Designing a minibinder against Spc24

The target is the kinetochore protein Spc24 from Brettanomyces.

Target sequence: MDALKSAVLETRASFDIQNDLKLLDNIGSNLQHLNSLQSSDLKEKKDEINDLKKKLKTLSDTISELKLSPKLKKAKNDLIELENQMFKIANGLTKLNMEINSLKLTYNQDLKQLDDLEDQIQGLKVGFKSKLAESSAEPDEVSEKSKLIKLRLYESLGLKLDSGSKEILVLNKQENKTSVLKVDDSYSEYFISNYVWNNI

Starting binder sequence: PRILRKKLKKIEKKEARIKLKKLNKKWDKVIEKVKEFRKENGLNDEDWLIALEAVWKLWKPVVKELIKILKRP

Co-folded model of the target and the binder:
Amino acid sequence: MDALKSAVLETRASFDIQNDLKLLDNIGSNLQHLNSLQSSDLKEKKDEINDLKKKLKTLSDTISELKLSPKLKKAKNDLIELENQMFKIANGLTKLNMEINSLKLTYNQDLKQLDDLEDQIQGLKVGFKSKLAESSAEPDEVSEKSKLIKLRLYESLGLKLDSGSKEILVLNKQENKTSVLKVDDSYSEYFISNYVWNNI
Amino acid sequence: PRILRKKLKKIEKKEARIKLKKLNKKWDKVIEKVKEFRKENGLNDEDWLIALEAVWKLWKPVVKELIKILKRP
């Protein structure tokens, strides 16, 4: 009895939904940063390089026509500055590419950790259910108690389920709003869950 | 058409990140309500696990799909 209760408590302690949420938020933020930087920076830098090349050719032609003067010194300085800008852009692109690869590695590691945690939780739940069936409660009564607890929990969160009409009523007590979803068999679990989370 | 598809993917990933941030904030509120539900109903350890599983099953489909969207190349 004490060993079973200790195992259940350890399962709850290892169940870290908040850490999973933090990992998922980090993943989403990193990926958005990656996509924004990759698309925008590549096109912008290509356009800048082409503009600089054309400007360098124009300046070179102009210099060959000019006599020795302060104008020649300014043109030389302009060419040097354009070359420095090209090198800065090329270095920036290299650094962004390295950051992108680092973020991809972190993302894959986070996904693997989430899958491993979910597998551990499911394995412990199967063992817990096996020990529960071994104990004292009749299977029908345990199933009905579990169903009642889930319904009571959902109702405390503002969810009312009507299996007869296949409707989900979502009450947001803070904004005093109610939302109704008629459940169609074609709706994905994502769509239903997303609707619920957006409206509670 | 290739450029348009890249822009649409970029927009979709941005929306998914925003949804994950909002979901995380709502999750914090919901977990506090679930803890209050345990206290008010005197749930034992077995019933508490059932309650946690119910909330996790509701949350998991949204999170998995948002990760899938964010993972797209």
């Amino acid at each position: 009895m004490d060993a079973l209760k200790s195992a259940v408590l350890e399962t709850r302690a290892s169940f870290d939904i908040q850490n999973d949420l933090k990992l998922l938020d980090n993943i989403g933020s990193n990926l958005q940063h990656l996509n924004s930087l990759q698309s925008s920076d590549l096109k912008e830098k290509k356009d800048e390089i082409n503009d600089l090349k054309k400007k360098l050719k124009t300046l070179s032609d102009t210099i060959s026509e000019l006599k020795l003067s302060p104008k020649l010194k300014k043109a030389k300085n302009d060419l040097i500055e354009l070359e420095n800008q090209m090198f800065k852009i090329a270095n920036g692109l290299t650094k962004l590419n390295m950051e992108i690869n680092s973020l991809k590695l972190t993302y894959n590691q986070d996904l693997k950790q989430l899958d491993d945690l979910e597998d551990q939780i499911q394995g412990l739940k199967v063992g817990f259910k096996s020990k529960l069936a071994e104990s004292s409660a009749e299977p029908d009564e345990v199933s009905e108690k579990s169903k009642l607890i889930k319904l009571r929990l959902y109702e405390s969160l503002g969810l009312k389920l009507d299996s007869g009409s296949k409707e989900i009523l979502v009450l947001n007590k803070q904004e005093n709003k109610t939302s109704v979803l008629k459940v169609d068999d074609s709706y994905s679990e994502y769509f239903i869950s997303n609707y619920v989370w957006n409206n509670i | 058409p290739r450029i348009l598809r890249k822009k649409l993917k970029k927009i979709e990933k941005k929306e998914a990140r925003i949804k994950l941030k909002k979901l995380n904030k709502k999750w914090d509120k919901v977990i506090e309500k679930v803890k209050e539900f345990r206290k008010e109903n005197g749930l034992n350890d077995e019933d508490w696990l059932i309650a946690l599983e119910a909330v996790w099953k509701l949350w998991k489909p949204v999170v998995k799909e948002l990760i899938k969207i964010l993972k797209r190349p």

All structures and effects on binding described here are a model's predictions, not measurements.

Problem: In the starting binder's second helix, Leu49 rests against the target's Lys125 and Phe128, and Glu53 also meets Lys125. What does L49M+E53A do?

Solution: The predicted effect is neutral, so the starting design remains the running best. The binder shifts, with its Met49 against target Leu124 and its Ala53 without a lasting partner. Binder Lys57 moves away from the like charge of target Lys150, but binder Ile67 loses its hold on target Tyr107 and Leu111. These changes may offset each other.

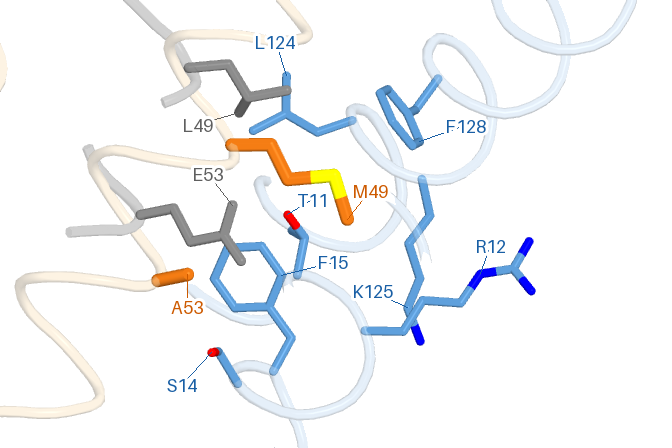
L49M+E53A near target Leu124, Lys125 and Phe128, with old side chains in gray, new ones in orange and target residues in blue. These views use one predicted model apiece and draw its polar contacts as dashes; the text goes by what most predictions agree on, which may be fewer bonds.

Problem: Binder Trp27 lies against target Trp197, and binder Pro61 against target Glu189 and Ser193, while the binder's Lys13 and Val63 have no regular partners. How does K13Y+W27T+P61Y+V63L fare?

Solution: It ranks worse and is dropped. The binder can no longer be placed reliably on the target. Shrinking the tryptophan or crowding a tyrosine into the proline's place could be responsible, but the trial does not separate the mutations.

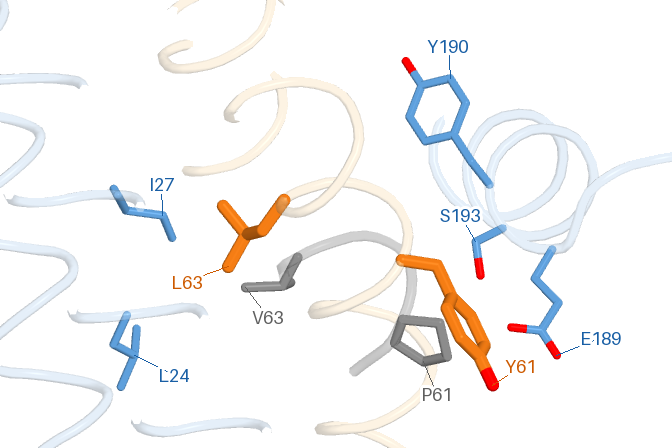
P61Y+V63L, with target Leu24, Ile27, Glu189, Tyr190 and Ser193.

Problem: Lys33 in the binder's first helix leans on target Leu157, and Trp56 in its second only grazes target Glu118. What follows from K33Q+W56F?

Solution: The modelled interface improves, and this becomes the running best. Binder Gln33 keeps the leucine contact, while Phe56 settles against the target's Leu114, Glu118 and Ile121. In the shifted pose, binder Lys64 forms a salt bridge with target Asp115, and binder Lys71 a hydrogen bond with target Asn108. The smaller ring may fit this helical surface better, though either mutation could contribute.

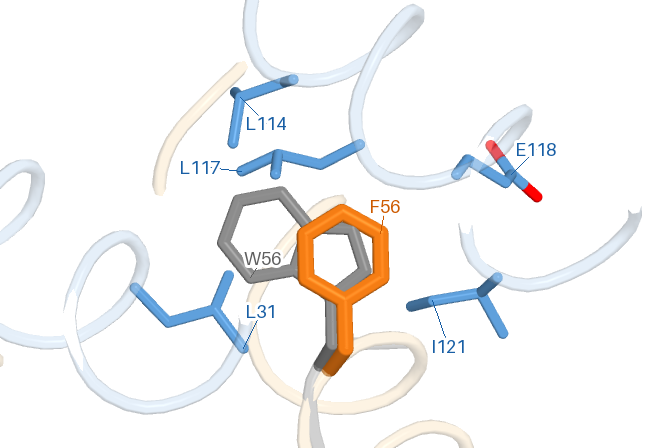
W56F with target Leu114, Glu118 and Ile121, the old binder laid onto the new pose.

Problem: Binder Trp27 touches target Trp197. Binder Leu58 sits against the target's Ser193, Val196 and Trp197, with backbone hydrogen bonds to Ser193 and Trp197. What is the effect of W27Y+L58M?

Solution: The design ranks about the same, and neither mutation is kept. Binder Tyr27 still meets the target tryptophan, and Met58 preserves the backbone bonds, although its packing narrows to that tryptophan. The backbone bond from binder Ala54 to target Tyr154 disappears. Retaining aromatic and hydrophobic character seems sufficient here.

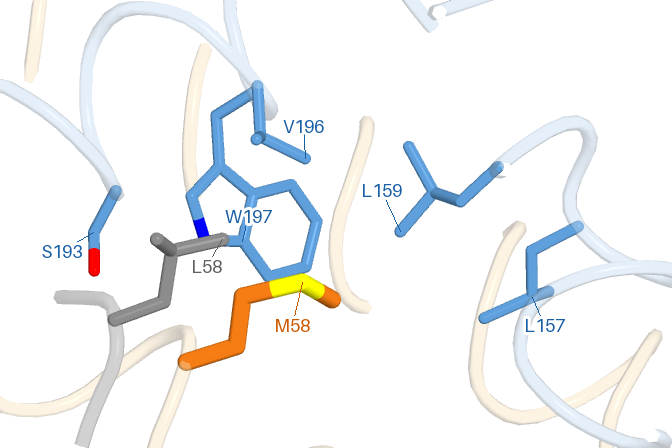
L58M beside target Ser193, Val196 and Trp197.

Problem: Asp28, in the binder's first helix, has no consistent contact with the target. What does lengthening it with D28E do?

Solution: Predicted binding is essentially unchanged, and the running best stands. The pose moves, but binder Glu28 finds no steady partner either, which probably explains why its extra reach matters little.

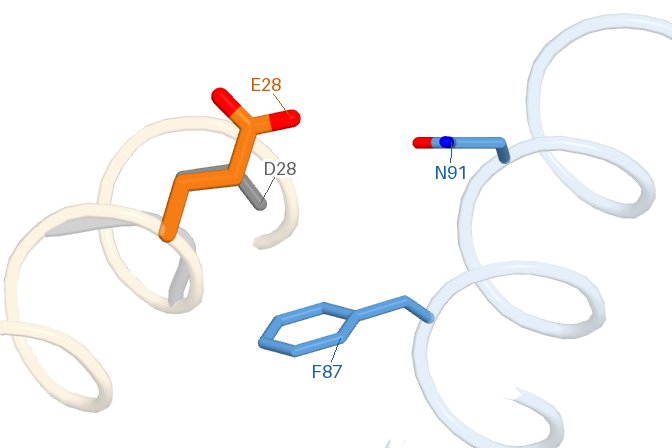
D28E with target Phe87 and Asn91, the old binder superimposed on the new pose.

Problem: Binder Lys57 brushes target Gln122, and binder Glu65 rests on target Tyr190. The binder's Ile31 and Lys68 make no lasting target contact. How does I31P+K57E+E65M+K68E compare?

Solution: It is predicted to bind far worse and is discarded. No dependable arrangement of the complex emerges. Proline lacks the backbone hydrogen that a helix needs, so I31P may disrupt the first helix, but the accompanying charge changes could matter too.

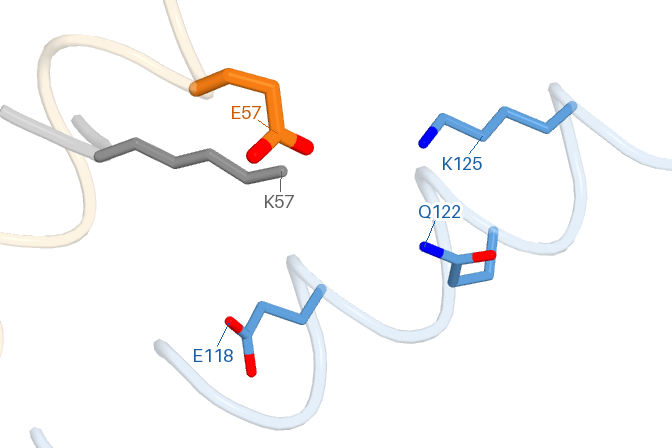
K57E with target Glu118, Gln122 and Lys125.

Problem: Ala51, in the binder's second helix, only just reaches target Leu153. What happens with A51R?

Solution: The predicted effect is strongly negative, so alanine stays. The binder's position becomes uncertain. A long, charged side chain probably lacks room beside the target's hydrophobic Ile149 and Leu153. A light contact need not mean that there is space to fill.

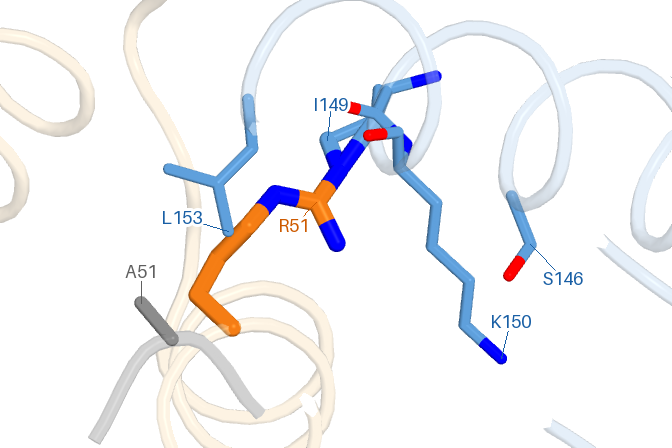
A51R with target Ser146, Ile149, Lys150 and Leu153.

Problem: Binder Gln33 meets target Leu157, and binder Leu49 now meets target Leu124 and Phe128. The binder's Leu58 sits against target Ser193, Val196 and Trp197, and its Ile67 against target Tyr107 and Leu111. What comes of Q33Y+L49G+L58H+I67V?

Solution: The design ranks far worse and is set aside. It has no reliable placement, so the cause is uncertain. Glycine removes a packing side chain and tends to loosen helices, while histidine brings polarity to a largely hydrophobic patch. Either could contribute.

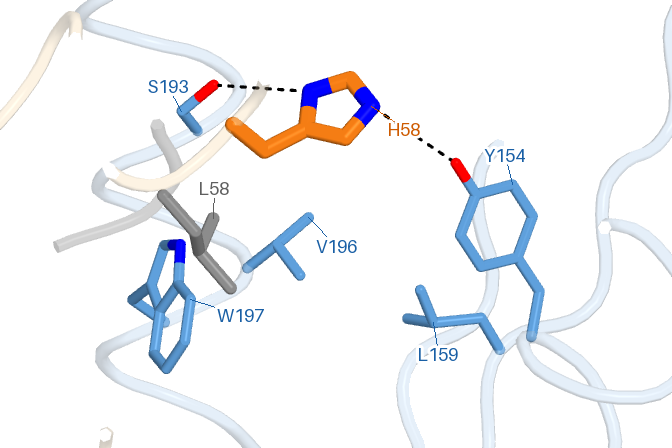
L58H among target Tyr154, Leu159, Ser193, Val196 and Trp197.

Problem: Binder Leu58 still lies against target Ser193, Val196 and Trp197. What does L58M do by itself?

Solution: The ranking hardly moves, and leucine is retained. Methionine again keeps the backbone bonds and the packing against target Trp197. Binder Leu20 gains contact with target Leu31 and Asn35, while binder Phe37 loses target Ser156 and binder Ala54 its bond to target Tyr154. This flexible hydrophobic residue appears to be an adequate substitute with no net advantage.

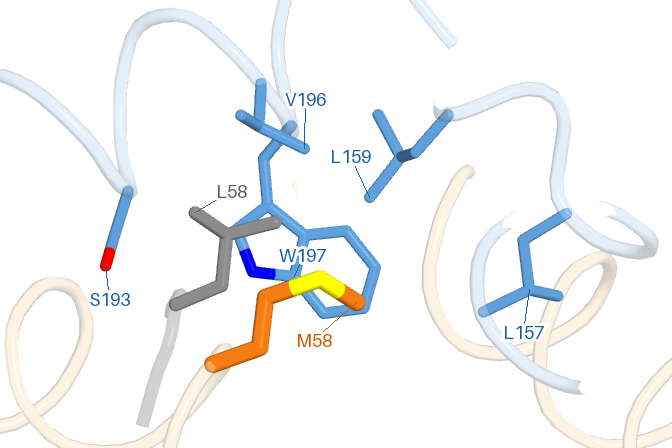
L58M with target Leu157, Leu159, Ser193, Val196 and Trp197.

Problem: Asn24, in the binder's first helix, has no regular partner on the target. How does N24I turn out?

Solution: The modelled interface deteriorates, so asparagine stays. Binder Ile24 merely skims target Gly28. The contacts do not explain the decline, though a poorly buried hydrophobic side chain may carry a cost.

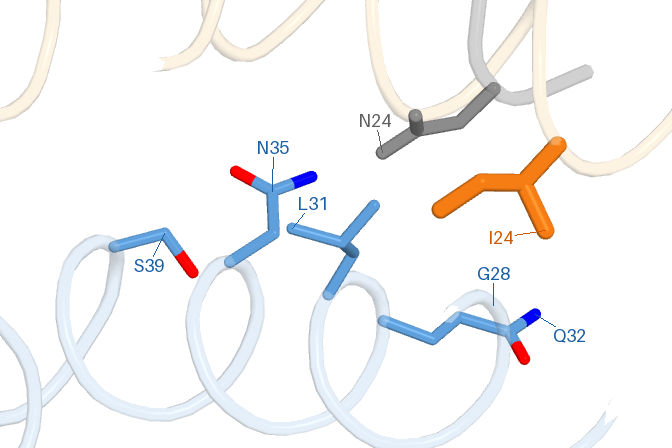
N24I near target Gly28, Leu31, Gln32 and Asn35.

Problem: Lys64, in the binder's second helix, forms a salt bridge with target Asp115. What does K64R change?

Solution: The design is predicted to bind better and becomes the running best. Binder Arg64 pairs with the same aspartate, so no new partner explains the gain. Arginine's broad, flat charged group may offer better hydrogen-bonding geometry.

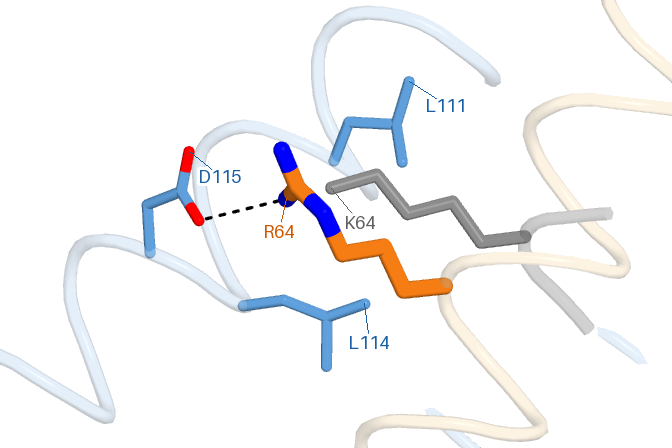
K64R with target Leu111, Leu114 and Asp115.

Problem: Phe37, in the binder's first helix, lies across the target's Arg152, Leu153 and Ser156. What is the result of F37A?

Solution: The modelled interface deteriorates sharply, and phenylalanine is kept. Binder Ala37 has no stable target contact. Hydrogen bonds from binder Lys19 to target Tyr190 and from binder Ala54 to target Tyr154 vanish, although binder Lys26 gains bonds to the target backbone. The ring probably serves as an anchor that a methyl group cannot replace.

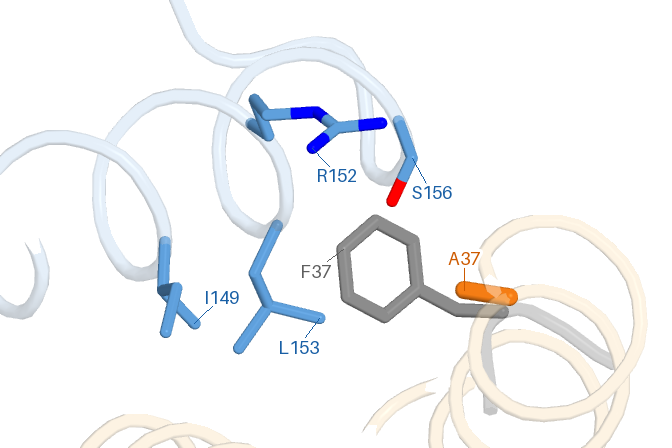
F37A with target Ile149, Arg152, Leu153 and Ser156.

Problem: Lys60, in the binder's second helix, lightly touches target Leu114, Asp115 and Glu118. How does K60R fare?

Solution: Its predicted effect is negative, leaving the running best unchanged. Binder Arg60 finds no steady partner, and the pose shifts. Binder Glu46 loses target Phe128, binder Leu49 loses target Leu124 and Lys125, and binder Lys57 approaches the like charge of target Lys150. The lost packing may account for the decline.

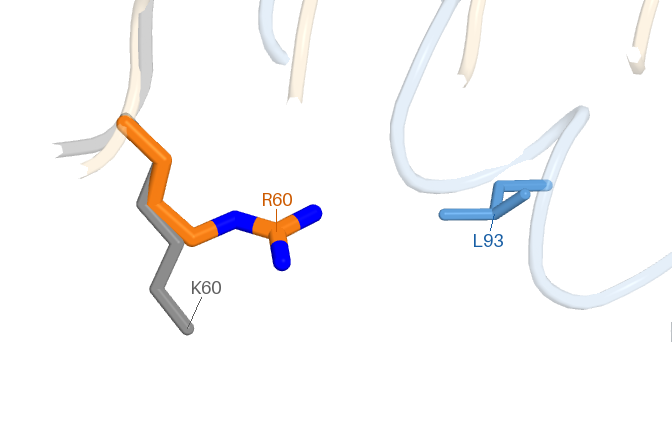
K60R with target Leu93, the old binder laid onto the new pose.

Problem: Along the binder's second helix, Leu49 contacts target Leu124, Lys125 and Phe128, and Leu52 contacts target Asp20 and Leu24. Binder Lys60 grazes target Leu114, Asp115 and Glu118, while binder Glu65 rests on target Tyr190. What does L49I+L52Q+K60E+E65H do?

Solution: It ranks better, and all four mutations enter the running best. In a shifted pose, binder Ile49 meets target Phe128, Lys131 and Leu132, and binder Gln52 meets target Leu4 and Phe128. Binder Glu60 lies against target Ile121 and forms a salt bridge with target Lys125, while binder His65 stays on the tyrosine. The new charge pair and the repacking around target Phe128 are plausible reasons, but no mutation can be credited alone.

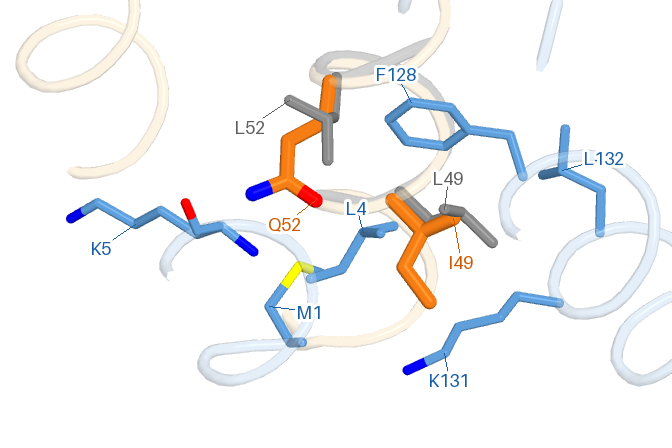
L49I+L52Q with target Leu4, Phe128, Lys131 and Leu132, the old binder overlaid on the new pose.

Problem: Trp59, in the binder's second helix, touches both Ile121 and Trp197 of the target. What happens with W59Y?

Solution: The predicted effect is neutral, and tryptophan stays. Binder Tyr59 keeps target Trp197 but loses Ile121, and hydrogen bonds to the target's Tyr190, Ser193 and Ile200 disappear elsewhere. The contacts do not explain why these losses cost so little.

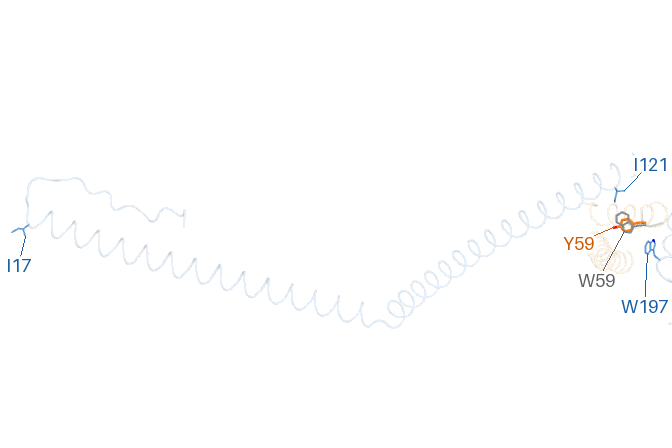
W59Y with target Ile17, Ile121 and Trp197.

The overall best design carries K33Q+L49I+L52Q+W56F+K60E+K64R+E65H. It ranks far better than the start, and its interface is predicted with confidence.

Final sequence: PRILRKKLKKIEKKEARIKLKKLNKKWDKVIEQVKEFRKENGLNDEDWIIAQEAVFKLWEPVVRHLIKILKRP

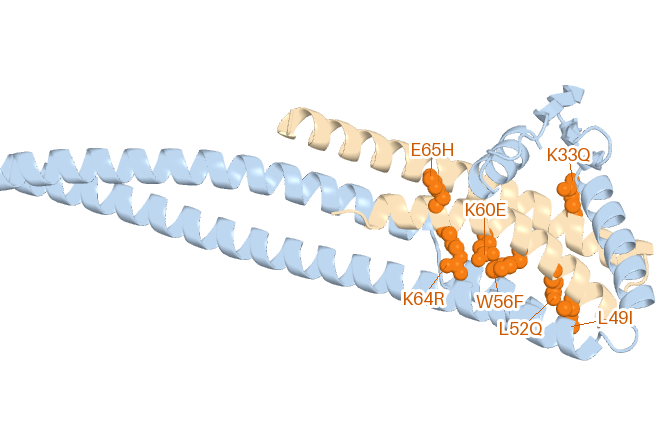
The whole final complex, with the target in pale blue, the binder in pale orange and side chains that differ from the start as orange spheres.

The predictions favor a binder that covers several hydrophobic patches. The clearest case is a large side chain, phenylalanine, at binder position 37 against target Arg152, Leu153 and Ser156, along with a small alanine at binder position 51. Around target Trp197, they favor aromatic residues at binder positions 27 and 59 and leucine or methionine at 58. The binder's Ile49, Gln52 and Phe56 cover the target helix from Ile121 to Leu132, though their support comes from combined mutations.

Among charged binder residues, the predictions favor arginine at 64, which ends up hydrogen-bonded to target Gln122, and, as part of a combination, glutamate at 60 opposite target Lys125. They disfavor alanine at binder position 37, arginine at 51 or 60, and isoleucine at 24. Less certainly, they also argue against introducing proline or glycine into the binder's helices.